# Side-chain swaps in a minibinder against ribosomal protein L22e

The target is ribosomal protein L22e from Dikarya.

Target sequence: MTSTTQKFFVDFKKPATDGVFDGPAFEKFLHDRIKVAGRAGQLGDKIKIQSEGVHKLSVSSTIPFSKRYLKYLTKKFLKKHQIRNYIRVIASSKNTYELRYFVVDEQDPEDDDDAAP

Starting minibinder: PELSEEERERLKREIRRRLIKILFKILKALMKYLKKNGGSRKNRKRLYRLIRKIIRRIRELLKQQ

Predicted structure:
């Protein structure tokens, strides 16, 4: 059966609600930075980035795309906007990252064992 | 035509201003969290350290204005 489509989420509700995180800018950043066959910004129908309301987005992929790669890109975005030191990218479930302020809880164990794409 | 040096400096100041605003919003959110529950004792200590770092960063950015 065709079960090769992977779907990951980034939940940025808390910082977005506070006006700290720009969801539309993040969506554009992901579109421009995700590489397919070594070329950024050419997602075609292989990778789909969709807003899931005003505080979450999803990334669907029919090609190899790791959850860790999404974390890397999310951290890159936070660093570009100079807020990386204040916002953590936390694995809240198997397919979801959540953006939280650095001091919300003890750091969760990093369950990310994916290789880079 | 390319940006003049004056226009580049204005853009840098605007970007700095936006970052300062964002840092104040983060500070407000962290102080609100602390006021409401603050979590564990360890979490409160980490929050306090982060708040001090944010205040220091804001002061640095304001100095450049």
């Amino acid at each position: 059966m065709t079960s090769t489509t992977q779907k990951f989420f980034v939940d940025f509700k808390k910082p977005a609600t506070d006006g700290v995180f720009d969801g539309p800018a993040f969506e554009k950043f992901l579109h421009d930075r995700i590489k397919v066959a070594g070329r950024a910004g050419q997602l075609g129908d292989k990778i789909k980035i969709q807003s899931e309301g005003v505080h979450k987005l999803s990334v669907s992929s029919t090609i190899p795309f790791s959850k860790r790669y999404l974390k890397y890109l999310t951290k890159k975005f936070l660093k570009k906007h100079q807020i990386r030191n204040y916002i953590r990218v936390i694995a809240s479930s198997k397919n979801t990252y959540e953006l939280r302020y650095f001091v919300v809880d003890e750091q969760d164990p990093e369950d990310d064992d994916d290789a880079a794409p | 035509p390319e940006l003049s040096e004056e226009e580049r400096e204005r853009l840098k100041r605007e970007i700095r201003r936006r970052l300062i605003k964002i840092l104040f919003k983060i500070l407000k959110a962290l102080m609100k969290y602390l006021k409401k529950n603050g979590g564990s004792r360890k979490n409160r200590k980490r929050l306090y350290r982060l708040i001090r770092k944010i205040i220091r960063r804001i002061r640095e950015l304001l100095k450049q204005q």

All structures and binding effects described here are computer predictions, not measurements.

## Step 1: I22W and K25L

Swapping I22W and K25L into the binder's first helix gives a variant that scores below the starting design, which serves as the reference. The pair adds a bulky ring and removes a positive charge. Neither design has a reliably modelled position on the target, so no contact explains the loss.

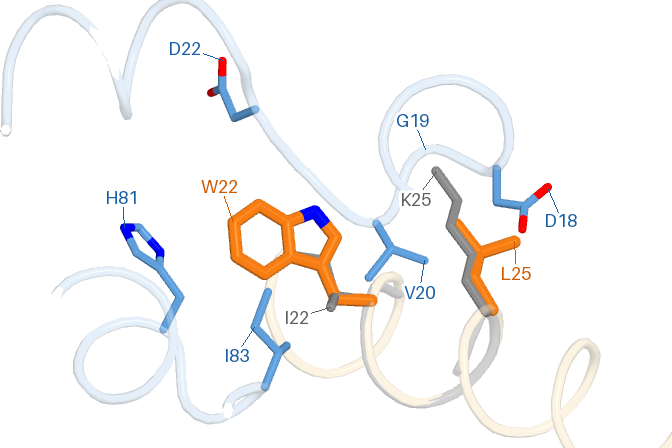
I22W and K25L near target D18, V20, H81 and I83, with the old binder overlaid on the new pose, old side chains in gray, new ones in orange and target residues in blue. Each close-up shows one of several predicted models, with close polar atoms joined by dashes; the text follows the consensus of the predictions, so the two can differ.

## Step 2: I26F and L47V

With I26F in helix 1 and L47V in helix 2, the binder comes out behind in the prediction. One hydrophobic side chain becomes aromatic while the other shortens. The binding geometry is uncertain before and after, and neither swap is kept.

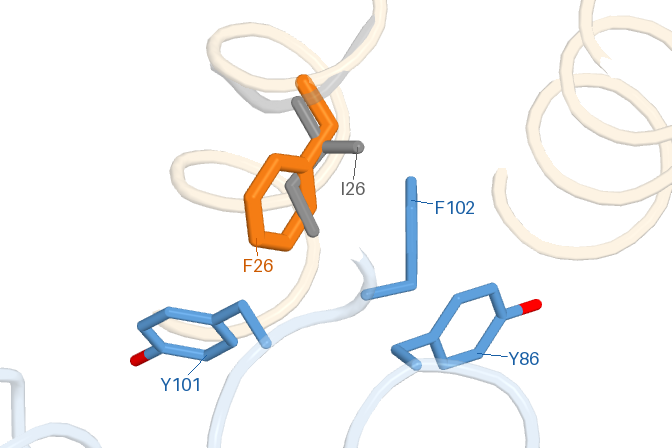
I26F beside target Y86, Y101 and F102, with the old binder overlaid on the new pose.

## Step 3: I26L and R46L

The combination of I26L and R46L is computed to be unfavorable. The first swap only moves a side-chain branch in helix 1, whereas the second trades a charge in helix 2 for a hydrophobic group. Without a dependable complex, the cause remains open.

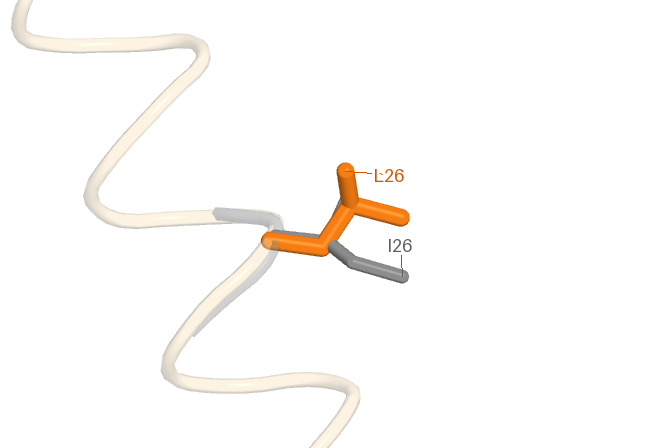
I26L, with the old binder overlaid on the new pose and no target residue near enough to draw.

## Step 4: L23M and R46L

Pairing L23M with R46L makes the design less likely to bind, by the model. Methionine is a more flexible substitute for leucine in helix 1, but there are no trustworthy contacts to compare. R46L is common to this loss and the previous one, although it is not tested alone.

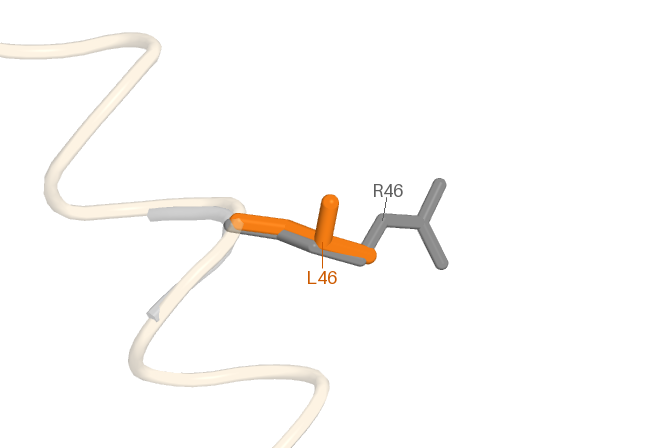
R46L, with the old binder superimposed on the new pose and no target residue within drawing range.

## Step 5: K25R and I54P

The variant carrying K25R and I54P scores below the reference. Arginine preserves the charge in helix 1, while proline removes a backbone hydrogen-bond donor within helix 2. A disrupted helix is a plausible cause, inferred from chemistry alone because the interface is still undefined.

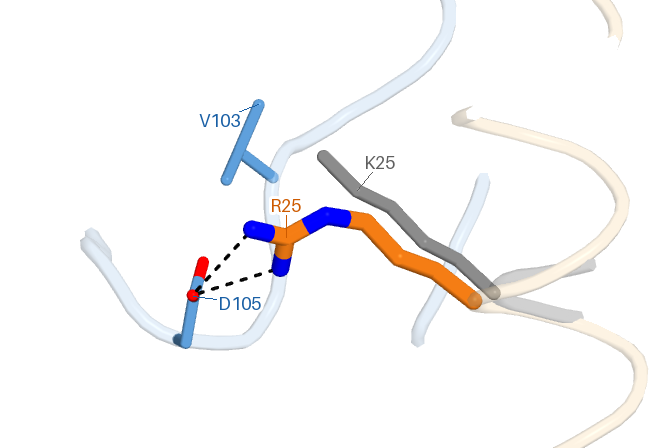
K25R near target V103 and D105, with the old binder overlaid on the new pose.

## Step 6: K25M and A29N

K25M and A29N, both in helix 1, together come out behind in the prediction. Methionine removes a charge, and asparagine generally suits a helix less well than alanine. Either could matter, but the model offers no firm placement from which to judge.

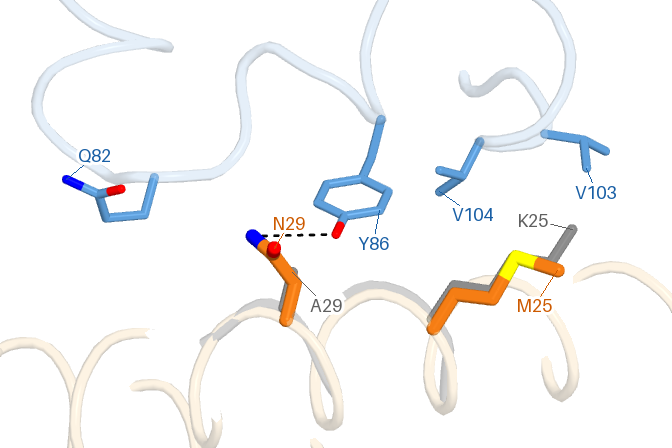
K25M and A29N with target Q82, Y86, V103 and V104, the old binder overlaid on the new pose.

## Step 7: A29W and Y33V

Introducing A29W with Y33V is computed to be unfavorable. In effect, the swaps move aromatic bulk one turn back along helix 1. How that helix meets the target stays unclear, and the starting design remains the reference.

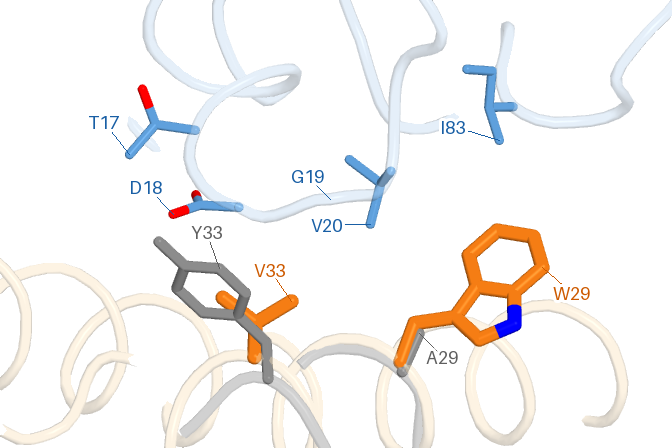
A29W and Y33V near target D18, V20 and I83, with the old binder superimposed on the new pose.

## Step 8: I22F and N43Y

By the model, a binder with I22F and N43Y is less likely to bind than the reference. Each helix gains an aromatic ring, yet no well-defined binding mode emerges to account for the result. Both swaps are dropped.

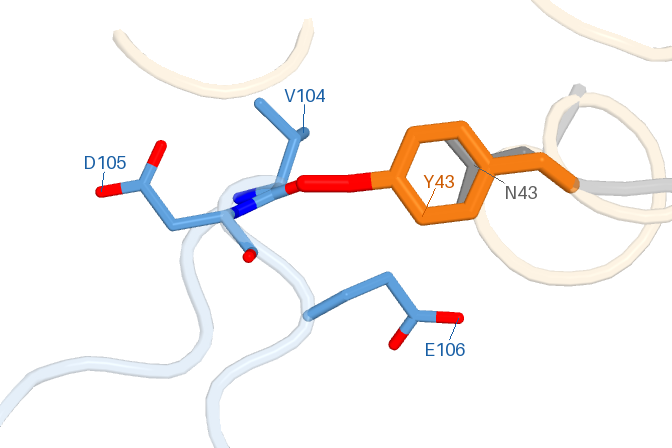
N43Y beside target V104, D105 and E106, with the old binder overlaid on the new pose.

## Step 9: K36R and R46K

K36R in helix 1 and R46K in helix 2 leave the design scoring about level with the reference. Each exchanges one basic residue for another, which may explain why so little changes. The placement remains uncertain, and the pair is not carried forward.

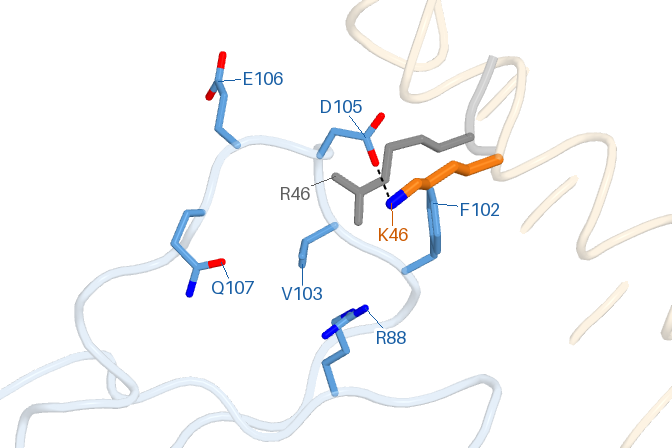
R46K with target R88, F102, D105 and E106.

## Step 10: L19Y and I26V

The L19Y and I26V variant comes out behind in the prediction. Helix 1 acquires a hydroxyl-bearing ring and, two turns along, loses a little hydrophobic bulk. The complex is too poorly defined to link either change to a contact.

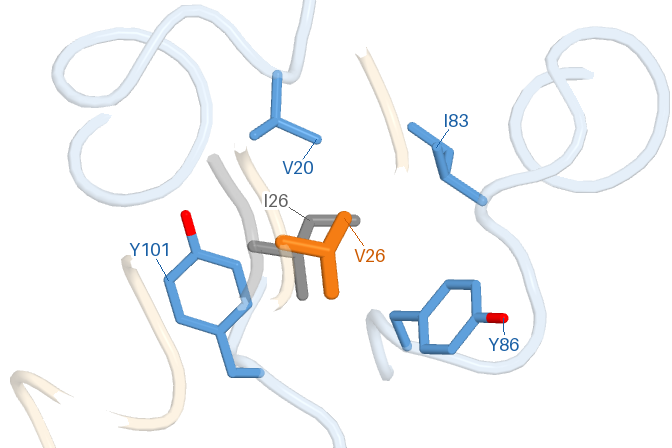
I26V among target V20, I83, Y86 and Y101.

## Step 11: N43K and R57H

With N43K and R57H in helix 2, the design scores far above the starting sequence and becomes the new reference. Where N43 and R57 have no assignable partners, their replacements sit in a credibly modelled interface. Binder K43 forms a salt bridge with target D105, in an acidic loop that suits a positive charge. Binder H57 rests against target Q82 and hydrogen-bonds to target Y86, its ring supplying both a flat surface and polar atoms.

These contacts lie about four helical turns apart and may together fix the orientation of the helix. Because the swaps arrive together, neither can take the credit alone.

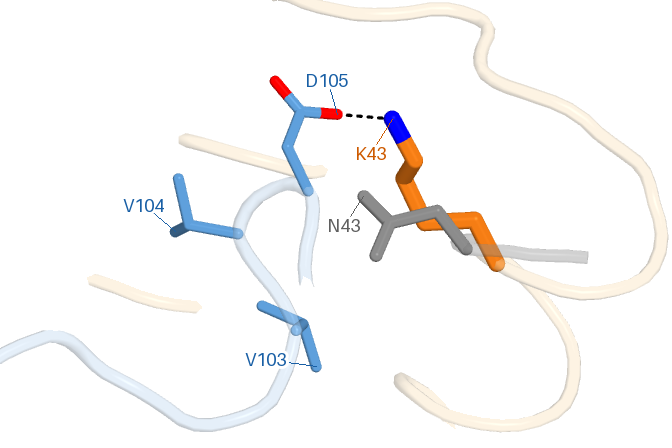
N43K with target V103, V104 and D105.

## Step 12: L23F and L50V

Adding L23F and L50V is computed to be strongly unfavorable. In the reference, binder L23 in helix 1 lies against target Y86, and binder L50 in helix 2 meets target Y86 and F102. The variant no longer has a reliable placement. Phenylalanine may crowd Y86, or valine may fall short of the aromatic surface that leucine reaches, so the packing could suffer from either side.

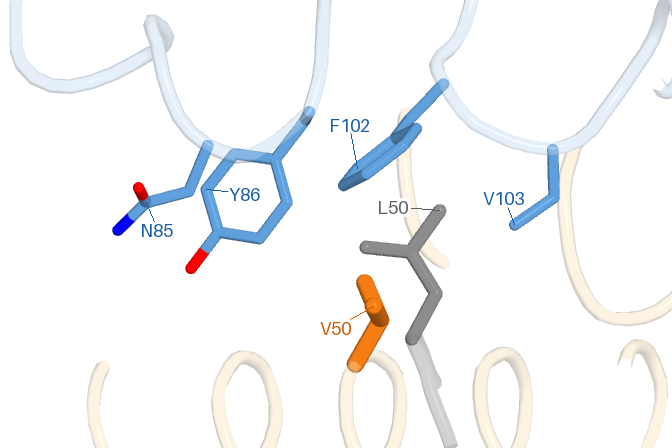
L50V with target N85, Y86, F102 and V103.

## Step 13: K43A and I54M

K43A with I54M, both in helix 2, comes out roughly even in the prediction, and the reference is unchanged. The salt bridge to target D105 disappears, leaving binder A43 just grazing target F102. Binder M54 contacts target Y86 as isoleucine does, and binder R46 gains packing against F102. The salt bridge therefore seems dispensable here, although the other changes may offset its loss.

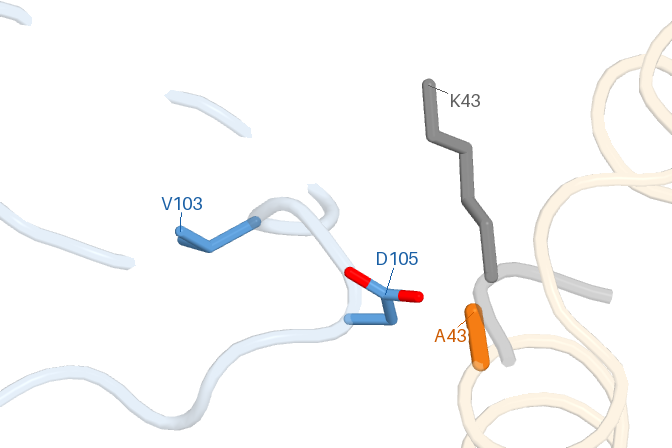
K43A with target V103 and D105.

## Step 14: K43N and R46Y

The pair K43N and R46Y is computed to be about neutral and is not kept. Restoring asparagine at binder position 43 trades the D105 salt bridge for a glancing contact with target V104. Binder R46 lies against target P109, whereas Y46 hydrogen-bonds to target R88 and leans on target F102. The binder also shifts on the target, and its Y33 gains contact with F102.

The new aromatic contacts may compensate for the missing charge pair. As in step 13, a design with H57 holds its level without K43, which suggests, without isolating it, a substantial role for R57H.

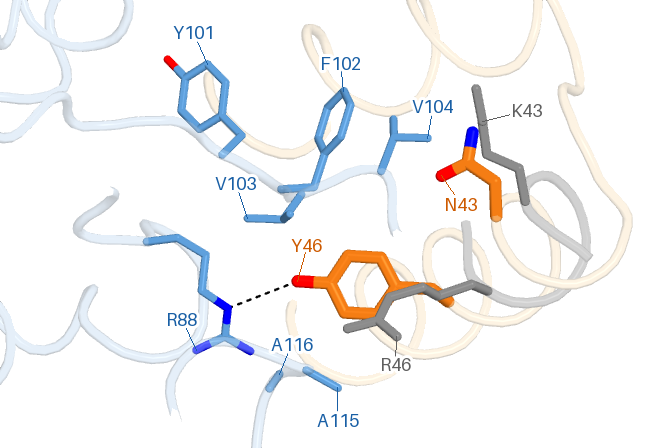
R46Y and K43N with target R88, Y101, F102, V103 and V104.

## Step 15: I22F and L47W

Combining I22F and L47W leaves the design far less likely to bind, by the model. In the reference, binder I22 in helix 1 sits against target V20, and binder L47 in helix 2 against target V103. After the swaps, the model cannot place the binder with confidence. One or both rings may be too large for these aliphatic contacts, and the reference stands.

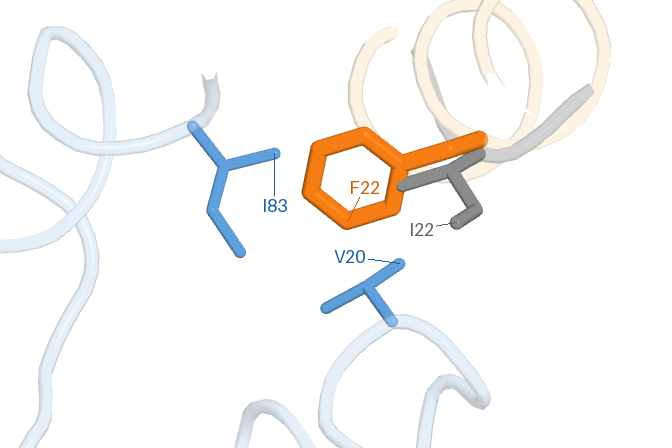
I22F near target V20 and I83, with the variant overlaid on the earlier design's pose.

## Step 16: L23F and L50A

The design with L23F and L50A scores far below the reference. The defined arrangement, with both binder leucines on target Y86 and L50 also on target F102, gives way to an uncertain one. Alanine removes most of the side chain that reaches those rings. However, this step and step 12 both include L23F, so crowding at position 23 explains the losses as readily as a gap at position 50.

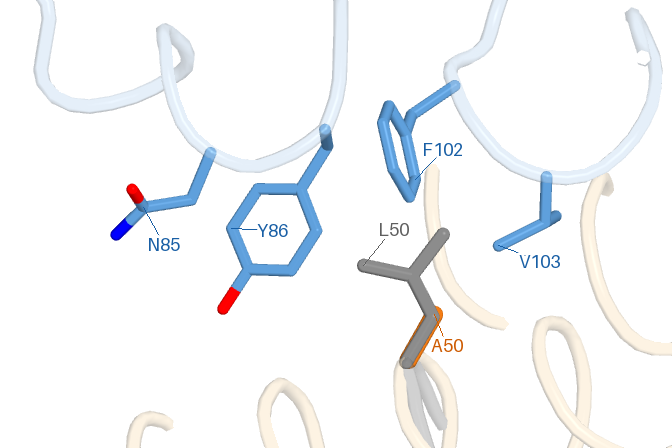
L50A with target N85, Y86, F102 and V103.

## Step 17: A29V and L30F

With A29V and L30F in helix 1, the binder comes out ahead in the prediction and becomes the reference. Binder V29 keeps the alanine's contact with target Y101 and also reaches target D18. Binder L30 only brushes target Y101 and V103, whereas F30 packs against both and against target Y86. Meanwhile, binder L50 loses its contact with Y86.

The larger hydrophobic side chains probably fill space left open at this part of the interface, though their separate contributions are unknown.

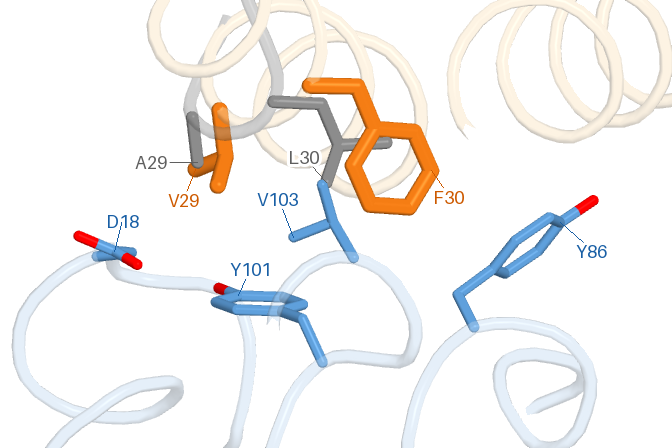
L30F and A29V with target D18, Y86, Y101 and V103.

## The design with A29V, L30F, N43K and R57H

The best design overall combines the swaps of steps 11 and 17. It scores far above the starting design, and its interface is predicted with confidence.

Final sequence: PELSEEERERLKREIRRRLIKILFKILKVFMKYLKKNGGSRKKRKRLYRLIRKIIRHIRELLKQQ

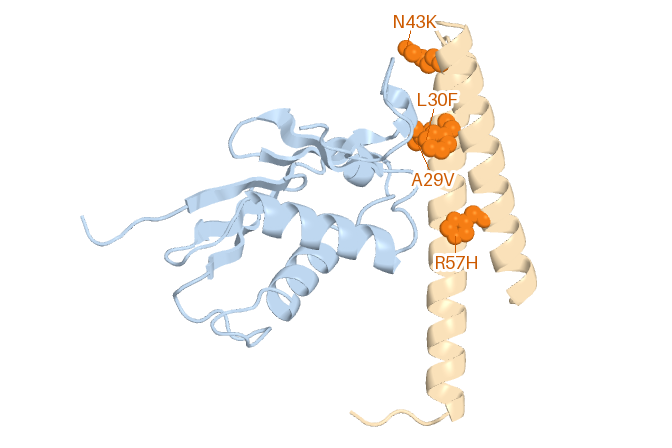
The whole final complex, with the target in pale blue, the binder in pale orange and the side chains that differ from the start as orange spheres.

## What the predictions favor against L22e

The predictions favor a hydrophobic face, built from both binder helices, over target V20, I83, Y86, Y101, F102 and V103. On binder helix 1, I22 and K25 cover target V20, L23 meets Y86, and I26 spans V20, I83, Y86 and Y101. Aliphatic side chains fit at binder positions 22, 23 and 26. Extra bulk is favored at 29 and 30, tested as a pair: valine against target D18 and Y101, and phenylalanine against target Y86, Y101 and V103. Binder L19 and Y33 extend this face to target Q82 and V103, respectively.

On binder helix 2, aliphatic L47 meets target V103, L50 meets F102 and V103, and I54 meets Y86, while binder K53 lies along target N85 and Y86. Methionine appears tolerated at 54. Polar groups flank this core. Binder H57 hydrogen-bonds to target Q82 and Y86, and binder K43 pairs with the target's acidic loop, through E106 in the final model and D105 earlier. That lysine appears replaceable when other contacts form.

The predictions argue against enlarging binder L23 to phenylalanine while shortening L50, and against placing aromatic rings at both 22 and 47. Proline within a helix is also best avoided, mainly on chemical grounds. Added bulk appears most promising where the existing side chain only just reaches the target, and risky where an aliphatic residue already fits.